Mutations in a nanobody designed against ribosomal protein bS6

The target is small ribosomal subunit protein bS6: MDRFYEVMFIVRPDLAEEEVDKIIASLEQTVTNGGGTIRSTEKMGRRKLAYLVRKFSEGNYILLTVDADGPLVAELERRLRVTEQVIKFITVRMDEEEKRLNKIKAIRASRTKVSDQPAAVEAAEAPAAPAAQEESAPASA

The starting nanobody, numbered sequentially along its chain, is: QLQLVESGGGLVQAGGSMRLSCAASRNIAYMVMGWHRQAPGKQRELVAKILTTSQRVADSVKGRFTISRDNTKNTVYLQMNSLKVEDTAVYYCAAFGLLFGEKYWGQGTQVTVSS

Here is the predicted structure of the unmutated complex.
């Protein structure tokens, strides 16, 4: 798997732990059935929300870290969206941040008298065009 | 409101090491935490960030700087080794809440690397 994601979601605070465990297991199964890998699962505890969500002021935070491709993450998001007990979620694609940092690689170390260093090779920049489908908000950057 | 307070900055010889700390006023386990720096005459740049189990560092400090967090103390650290004069900057702690989009900045701590 050449991508990994962090998937953070909040479940209702009034669930029994067995219910929470079933939700987590179902999502983990979705990942493994789709050919992905669970790197970790963390129950991060009950926390106050920054604002009310569906009348809840608190929720139980869970983090999944997964190796998965885009279609698999899209399926995971669909399952999260239809799971009534999940009140909010987000996915973070970690390789996008790595791509941005790699563009600054010209400032990499060793400013010693470079005898002959032409422009950096741009082979590390895969042509990602994610701007078309995930824009429910106007993220111009 | 989340408040972030940096500490650990100061003067250090080139080649030396220094550890910055960022104390948060409340739990930060669910937030993306990061260190940014702003050198004189330059724009603020990301140095390192950490989300729970995932971390990234800028290429310019890769192999020299390490970010870590201790959620039981609500504290984030930046270990800086093999320091260079070009690392001289004000270092800022930042927090970003993924689910609700909130952003917080510390006031900064000065790091000066002398040759």
């Amino acid at each position: 798997m050449d991508r990994f994601y962090e998937v953070m979601f909040i479940v209702r605070p009034d669930l029994a732990e067995e219910e929470v465990d079933k939700i987590i297991a179902s999502l983990e199964q979705t990942v493994t059935n789709g050919g992905g890998t669970i790197r970790s699962t963390e129950k991060m505890g009950r926390r106050k929300l920054a604002y009310l969500v569906r009348k809840f002021s608190e929720g139980n935070y869970i983090l999944l870290t997964v190796d998965a491709d885009g279609p698999l993450v899209a399926e995971l998001e669909r399952r999260l969206r239809v799971t009534e007990q999940v009140i909010k979620f987000i996915t973070v694609r970690m390789d996008e941040e790595e791509k941005r940092l790699n563009k600054i690689k010209a400032i990499r170390a060793s400013r010693t008298k470079v005898s002959d260093q032409p422009a950096a090779v741009e082979a590390a920049e895969a042509p990602a065009a994610p701007a078309a489908q995930e824009e429910s908000a106007p993220a111009s950057a | 409101q989340l408040q972030l307070v940096e500490s650990g900055g100061g003067l250090v010889q080139a080649g030396g090491s220094m550890r910055l700390s960022c104390a948060a006023s409340r739990n930060i386990a669910y937030m993306v935490m990061g260190w940014h720096r702003q050198a004189p005459g330059k724009q603020r740049e990301l140095v390192a960030k950490i989300l729970t189990t995932s971390q990234r560092v800028a290429d310019s400090v890769k192999g020299r700087f390490t970010i870590s967090r201790d959620n039981t103390k609500n504290t984030v650290y930046l270990q800086m080794n093999s320091l260079k004069v070009e690392d001289t900057a004000v270092y800022y702690c930042a927090a970003f809440g993924l689910l609700f989009g909130e952003k917080y900045w510390g006031q900064g701590t000065q790091v000066t690397v002398s040759s």

All structures, and all judgments of whether a mutation helps or harms binding, are computed rather than measured.

The first variant changes the binder's R to Y at position 56 (CDR2) and G to E at position 101 (CDR3). Its parent, the starting design, has no reliable pose from which to read contacts. The variant ranks worse, and since it also lacks a reliable pose, the cause is unknown.

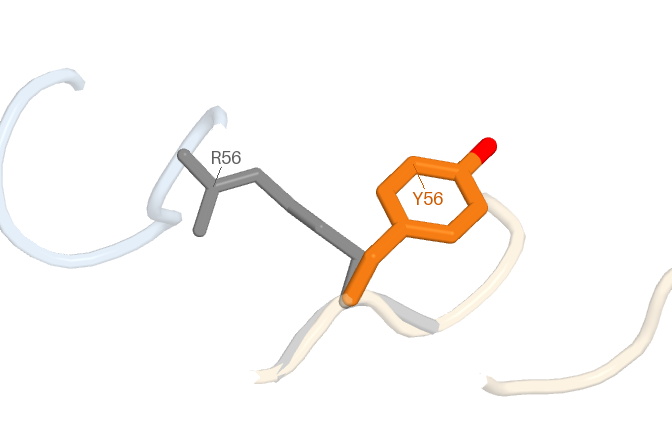
R to Y at position 56, with the old side chain gray and the new one orange; target residues, blue in close-ups, are too distant to appear. In every panel, a dashed line is a polar contact in that particular model; only those that persist from model to model count as bonds in the text.

Again from the starting design, A becomes L at position 29 (CDR1) and F becomes R at position 100 (CDR3). The pair scores below the parent. Placement remains uncertain, so contacts offer no explanation.

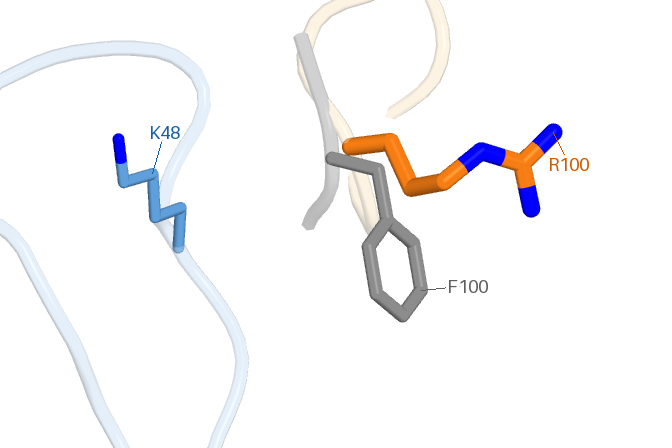
F to R at position 100, beside target K48.

The next variant changes Y to M at position 30 (CDR1) and K to Y at position 49 (CDR2), neither with known contacts. It is disfavored by the calculation and yields no dependable complex to interpret. The starting design remains the parent.

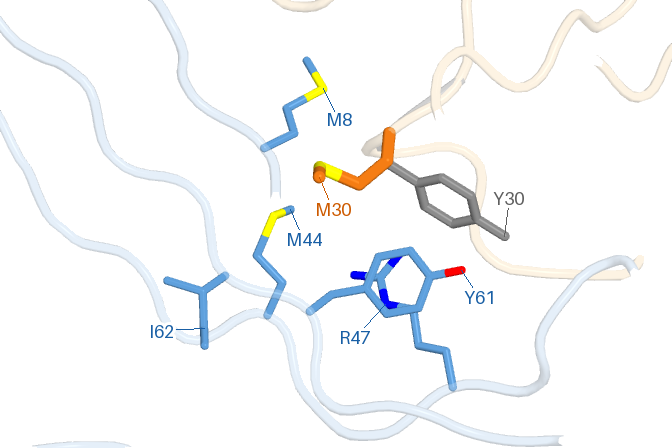
Y to M at position 30, near target M8, M44, R47 and Y61.

Three CDR2 mutations follow, also at sites without known contacts: L to F at position 51, T to H at position 53 and R to Y at position 56. This variant ranks far better and becomes the parent. An interface is now defined, with binder F51 against target E6, M8, L63, V92 and M94. Binder H53 rests on target E42 and T65, hydrogen bonding to E42 and, through its backbone, to E6, while binder Y56 meets E98 in a target helix. An aromatic ring on largely hydrophobic strands, with hydrogen bonds alongside, plausibly fixes the pose, although no mutation can be credited alone.

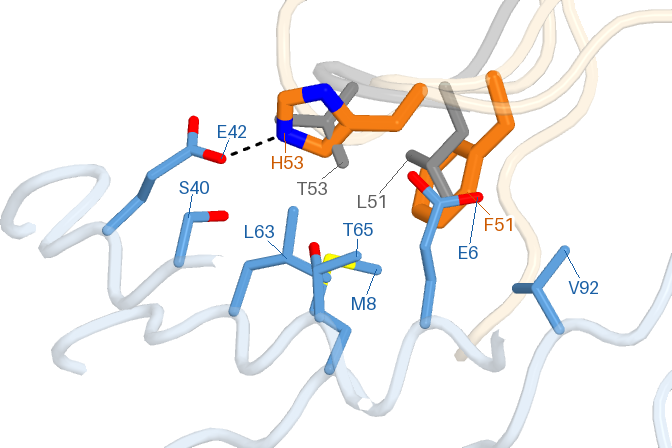
T to H at position 53 and L to F at position 51, with target E6, M8, E42, L63, T65 and V92.

In CDR3, L changes to F at position 99, where the leucine touches target M8, I10, Y61, K88, F89 and I90. The calculation favors this mutation, and it is carried forward. The pose shifts, and the ring keeps those neighbors while reaching target F9. The larger, flat side chain probably fills this mostly nonpolar patch more completely.

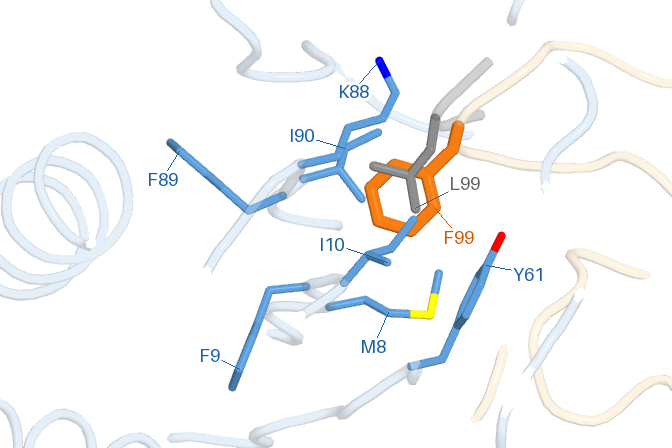
L to F at position 99, among target M8, F9, I10, Y61, K88, F89 and I90.

Back in CDR2, T becomes V at position 52, S becomes R at position 54 and Q becomes T at position 55. Binder T52 and S54 hydrogen bond to target E6 and touch target L63 and M94, respectively; binder Q55 grazes M94. The variant scores far below the parent and loses its defined pose. Arginine may be too bulky to replace the serine, despite a charge complementary to E6, but its effect is not isolated.

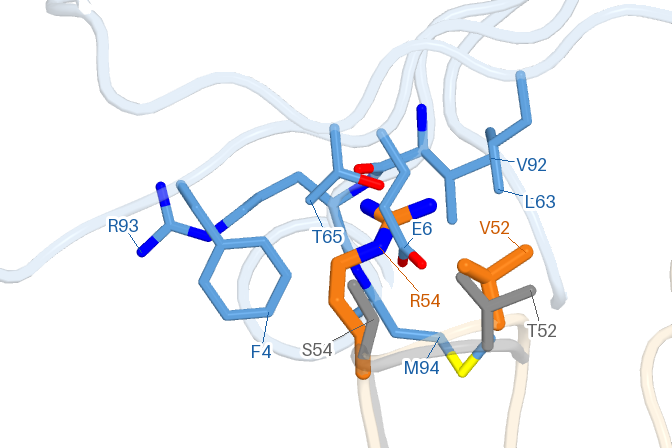
S to R at position 54 and T to V at position 52, overlaid near target F4, E6, L63 and M94.

Another variant combines K to L at position 49, H to K at position 53 and F to Y at position 99. Binder K49 touches target M94 and forms a salt bridge with E98. Binder H53 now lies against target F4, E6 and T65, and binder F99 occupies the patch around target I10. The combination ranks far worse, with no trustworthy pose. Burying a hydroxyl at 99 could be costly, as could losing the histidine ring.

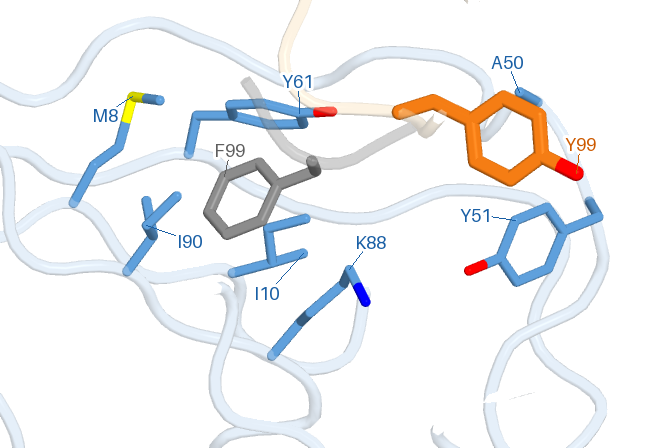
F to Y at position 99, overlaid near target M8, I10, Y61, K88 and I90.

Across the three CDRs, A changes to Y at position 29, F to K at position 51 and L to W at position 98. The alanine only brushes target M44, the phenylalanine covers target E6, M8, L63 and V92, and the leucine contacts target M8, I90 and V92. The set is strongly disfavored, and the binder cannot be placed reliably. A charge at the largely nonpolar site of 51 and crowding at 98 are both plausible causes.

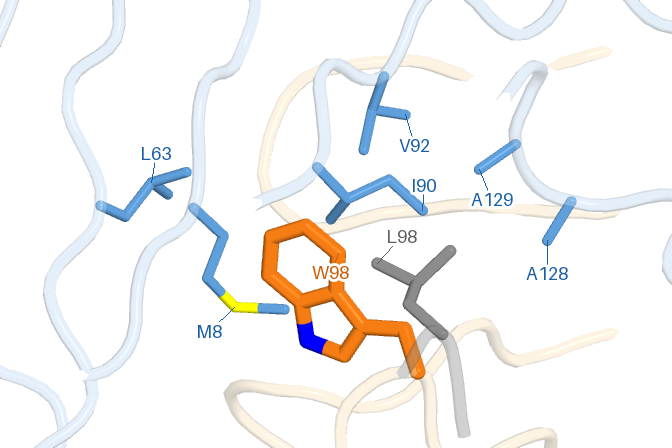
L to W at position 98, overlaid near target M8, L63, I90 and V92.

A single mutation, L to P at position 98, replaces the same leucine on target M8, I90 and V92. It ranks far worse than the parent. In a shifted pose, proline only skims target I90 and Q133. Binder Y30 gains target M8, but binder K49, H53 and F99 lose target M94, T65 and F9, respectively. Proline likely both removes hydrophobic packing and constrains the CDR3 backbone.

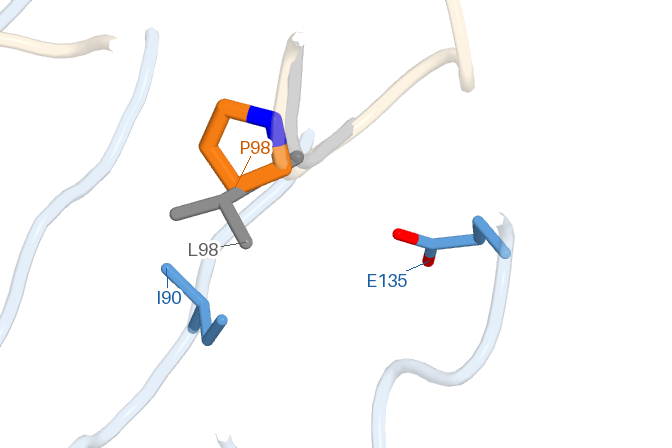
L to P at position 98, with target I90 and E135.

Next, V becomes I at position 32 (CDR1), H becomes T at position 53 and Q becomes M at position 55. The valine and, faintly, the glutamine touch target M94, while the histidine sits on target F4, E6 and T65. The result scores far below the parent. No clear pose remains, perhaps because threonine, the starting residue at 53, cannot cover the same surface, though the other mutations may contribute.

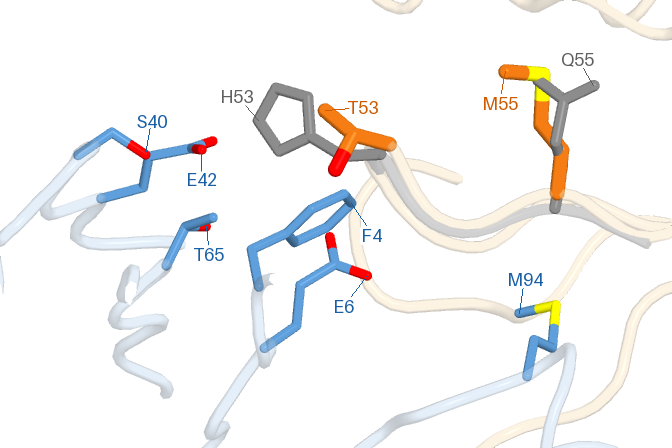
H to T at position 53 and Q to M at position 55, overlaid near target F4, E6, E42, T65 and M94.

The following variant carries K to L at position 49, F to L at position 99 and F to Y at position 100. The lysine pairs with target E98, binder F99 fills the patch around target I10, and binder F100 touches target I10, L49, A50, Y51, V53 and K88. The calculation strongly disfavors it. With the pose shifted, binder L49 meets target M94 and L101 but cannot form the salt bridge. Binder L99 loses target M8, F9 and F89, and binder Y100 retains only target A50, Y51 and K88. Thinner CDR3 packing is a likely cause, consistent with the earlier preference for F at 99.

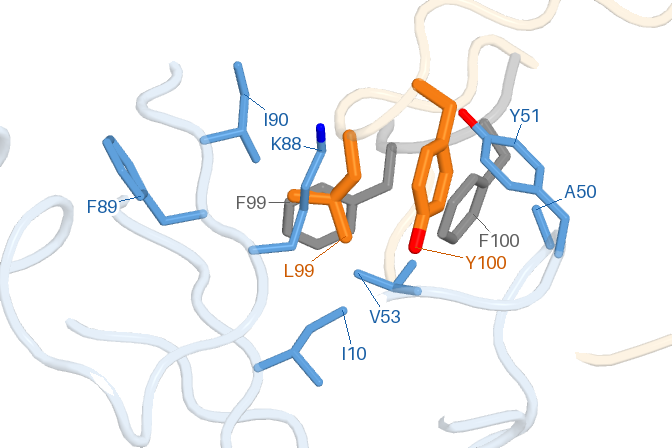
F to L at position 99 and F to Y at position 100, with target I10, A50, Y51, K88 and I90.

Aliphatic side chains then enter as S to L at position 54, Y to L at position 56 and F to I at position 100. The serine hydrogen bonds to target E6, the tyrosine touches target E98 and hydrogen bonds to N102, and the phenylalanine lies along the target loop around Y51. This variant ranks far worse and has no settled pose. Lost side-chain hydrogen bonds and reduced aromatic surface may each matter.

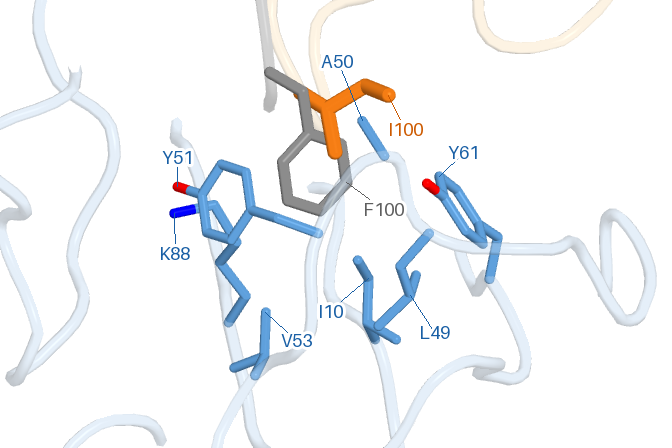
F to I at position 100, overlaid near target I10, L49, A50, Y51 and V53.

A further set changes F to H at position 51, S to F at position 54 and F to W at position 99. Both original phenylalanines contact target M8 and its strand neighbors, and the serine bonds to target E6. The set scores far below the parent, leaving the complex undefined. Added polarity at 51 or excess bulk at 54 or 99 could be responsible.

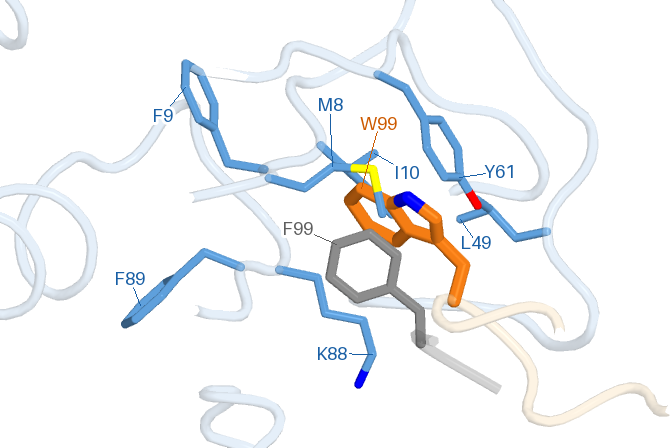
F to W at position 99, overlaid near target M8, F9, I10, Y61 and K88.

In CDR1 and CDR2, N becomes D at position 27, Y becomes F at position 30 and F becomes W at position 51. The asparagine just reaches target R47, the tyrosine touches target M44, R47 and Y61, and the phenylalanine lies by target M8 and V92. The variant is heavily disfavored and lacks a reliable pose. Tryptophan may overfill the site at 51, but the causes cannot be separated.

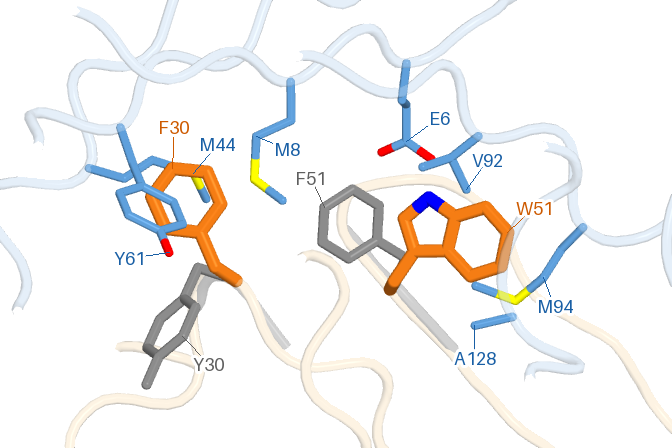
F to W at position 51 and Y to F at position 30, overlaid near target E6, M8, M44, Y61 and V92.

The same parent then receives Y to L at position 30, V to L at position 32 and T to V at position 52. The tyrosine contacts target M44, R47 and Y61, the valine target M94, and the threonine target L63 and, by hydrogen bond, E6. This variant scores above the parent and replaces it. In a shifted pose, binder L30 adds target M8, binder L32 only grazes target M94, and binder V52 keeps target L63 without the hydrogen bond. Binder Y56 gains target M94, while CDR3 sheds some contacts. A better nonpolar fit near target M8 may outweigh these losses. Valine at 52, earlier part of a disfavored set, is evidently tolerated here.

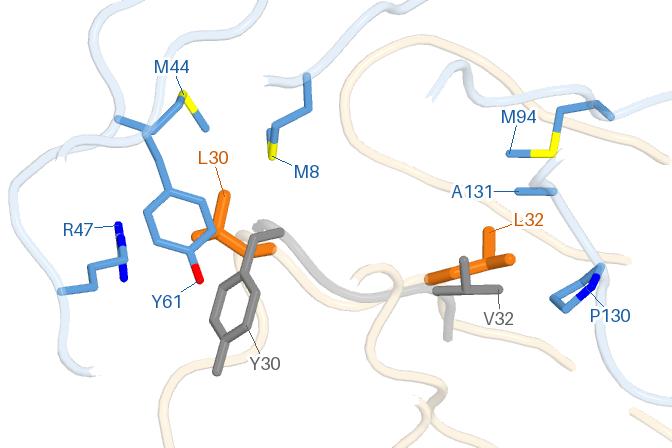
Y to L at position 30 and V to L at position 32, with target M8, M44, R47, Y61 and M94.

On this parent, K changes to Q at position 49, L to Y at position 98 and F to N at position 99. The old residues touch target M94, I90 and the patch around I10, respectively. The variant ranks far worse, with no dependable placement. A small, polar asparagine probably suits that patch poorly, though it is not tested alone.

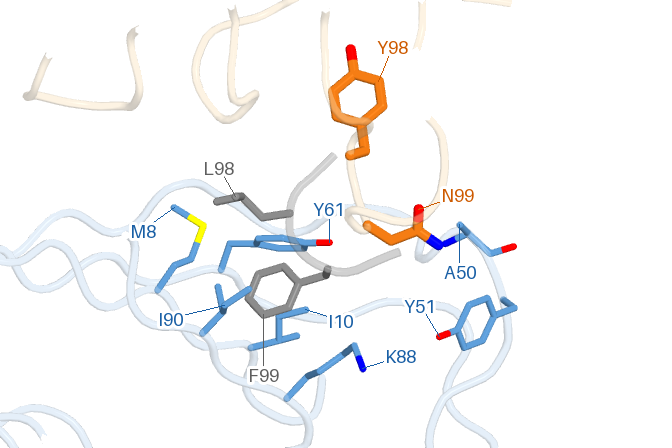
F to N at position 99 and L to Y at position 98, overlaid near target M8, I10, Y61, K88 and I90.

Another variant pairs L to V at position 30 with V to Y at position 57 (CDR2). The leucine touches target M8, M44, R47 and Y61, whereas binder V57 has no persistent target contact. The pair is favored by the calculation and retained. Binder V30 keeps the same neighbors, and binder Y57 likewise finds no stable partner. As the pose shifts, binder N27 gains a hydrogen bond to target R47, binder V52 reaches target M44, and binder S54 leaves target M94. The shorter side chain may let CDR1 settle closer, although an indirect effect of Y57 is possible.

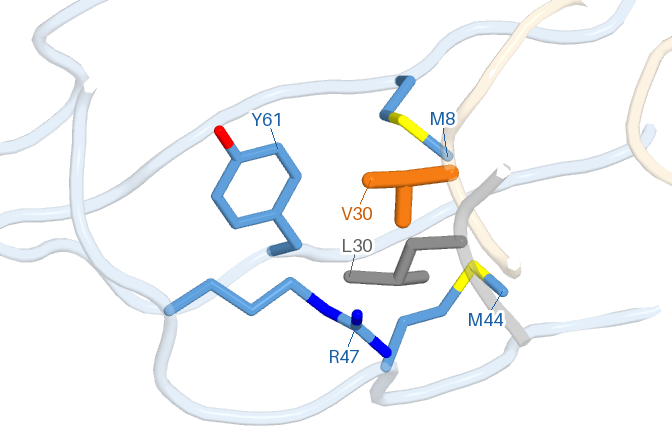
L to V at position 30, with target M8, M44, R47 and Y61.

This last variant is the best overall, ranking far better than the starting design, and its interface is predicted with confidence: QLQLVESGGGLVQAGGSMRLSCAASRNIAVMLMGWHRQAPGKQRELVAKIFVHSQYYADSVKGRFTISRDNTKNTVYLQMNSLKVEDTAVYYCAAFGLFFGEKYWGQGTQVTVSS

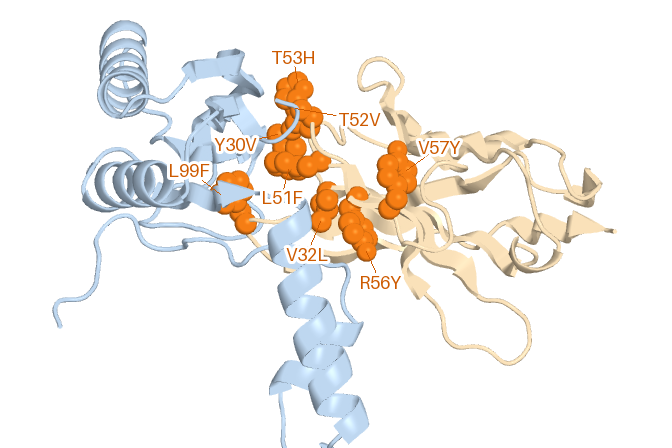
The final complex, with the target pale blue, the binder pale orange and side chains that differ from the start as orange spheres.

The predictions favor a binder that covers the target's hydrophobic strands with phenylalanines: at position 51 against target M8 and V92, and at 99 against target M8, I10, Y61 and I90. Binder F100 extends this surface to the target loop around Y51, and binder L98 rests on target I90. Only the preferences for F over L at 99 and L over P at 98 rest on single mutations.

Around this core, the favored designs place modest aliphatic residues at 30 and 52, near target M44 and L63, and set binder L32, K49 and Y56 around target M94. Polar residues supply hydrogen bonds, from binder H53 and S54 to target E6, binder H53 to target E42, and binder N27 to target R47. The predictions argue against proline at 98 and, less certainly because the mutations come in groups, against polar or charged replacements for the phenylalanines, tryptophan at 51, 98 or 99, and bulky residues at 54.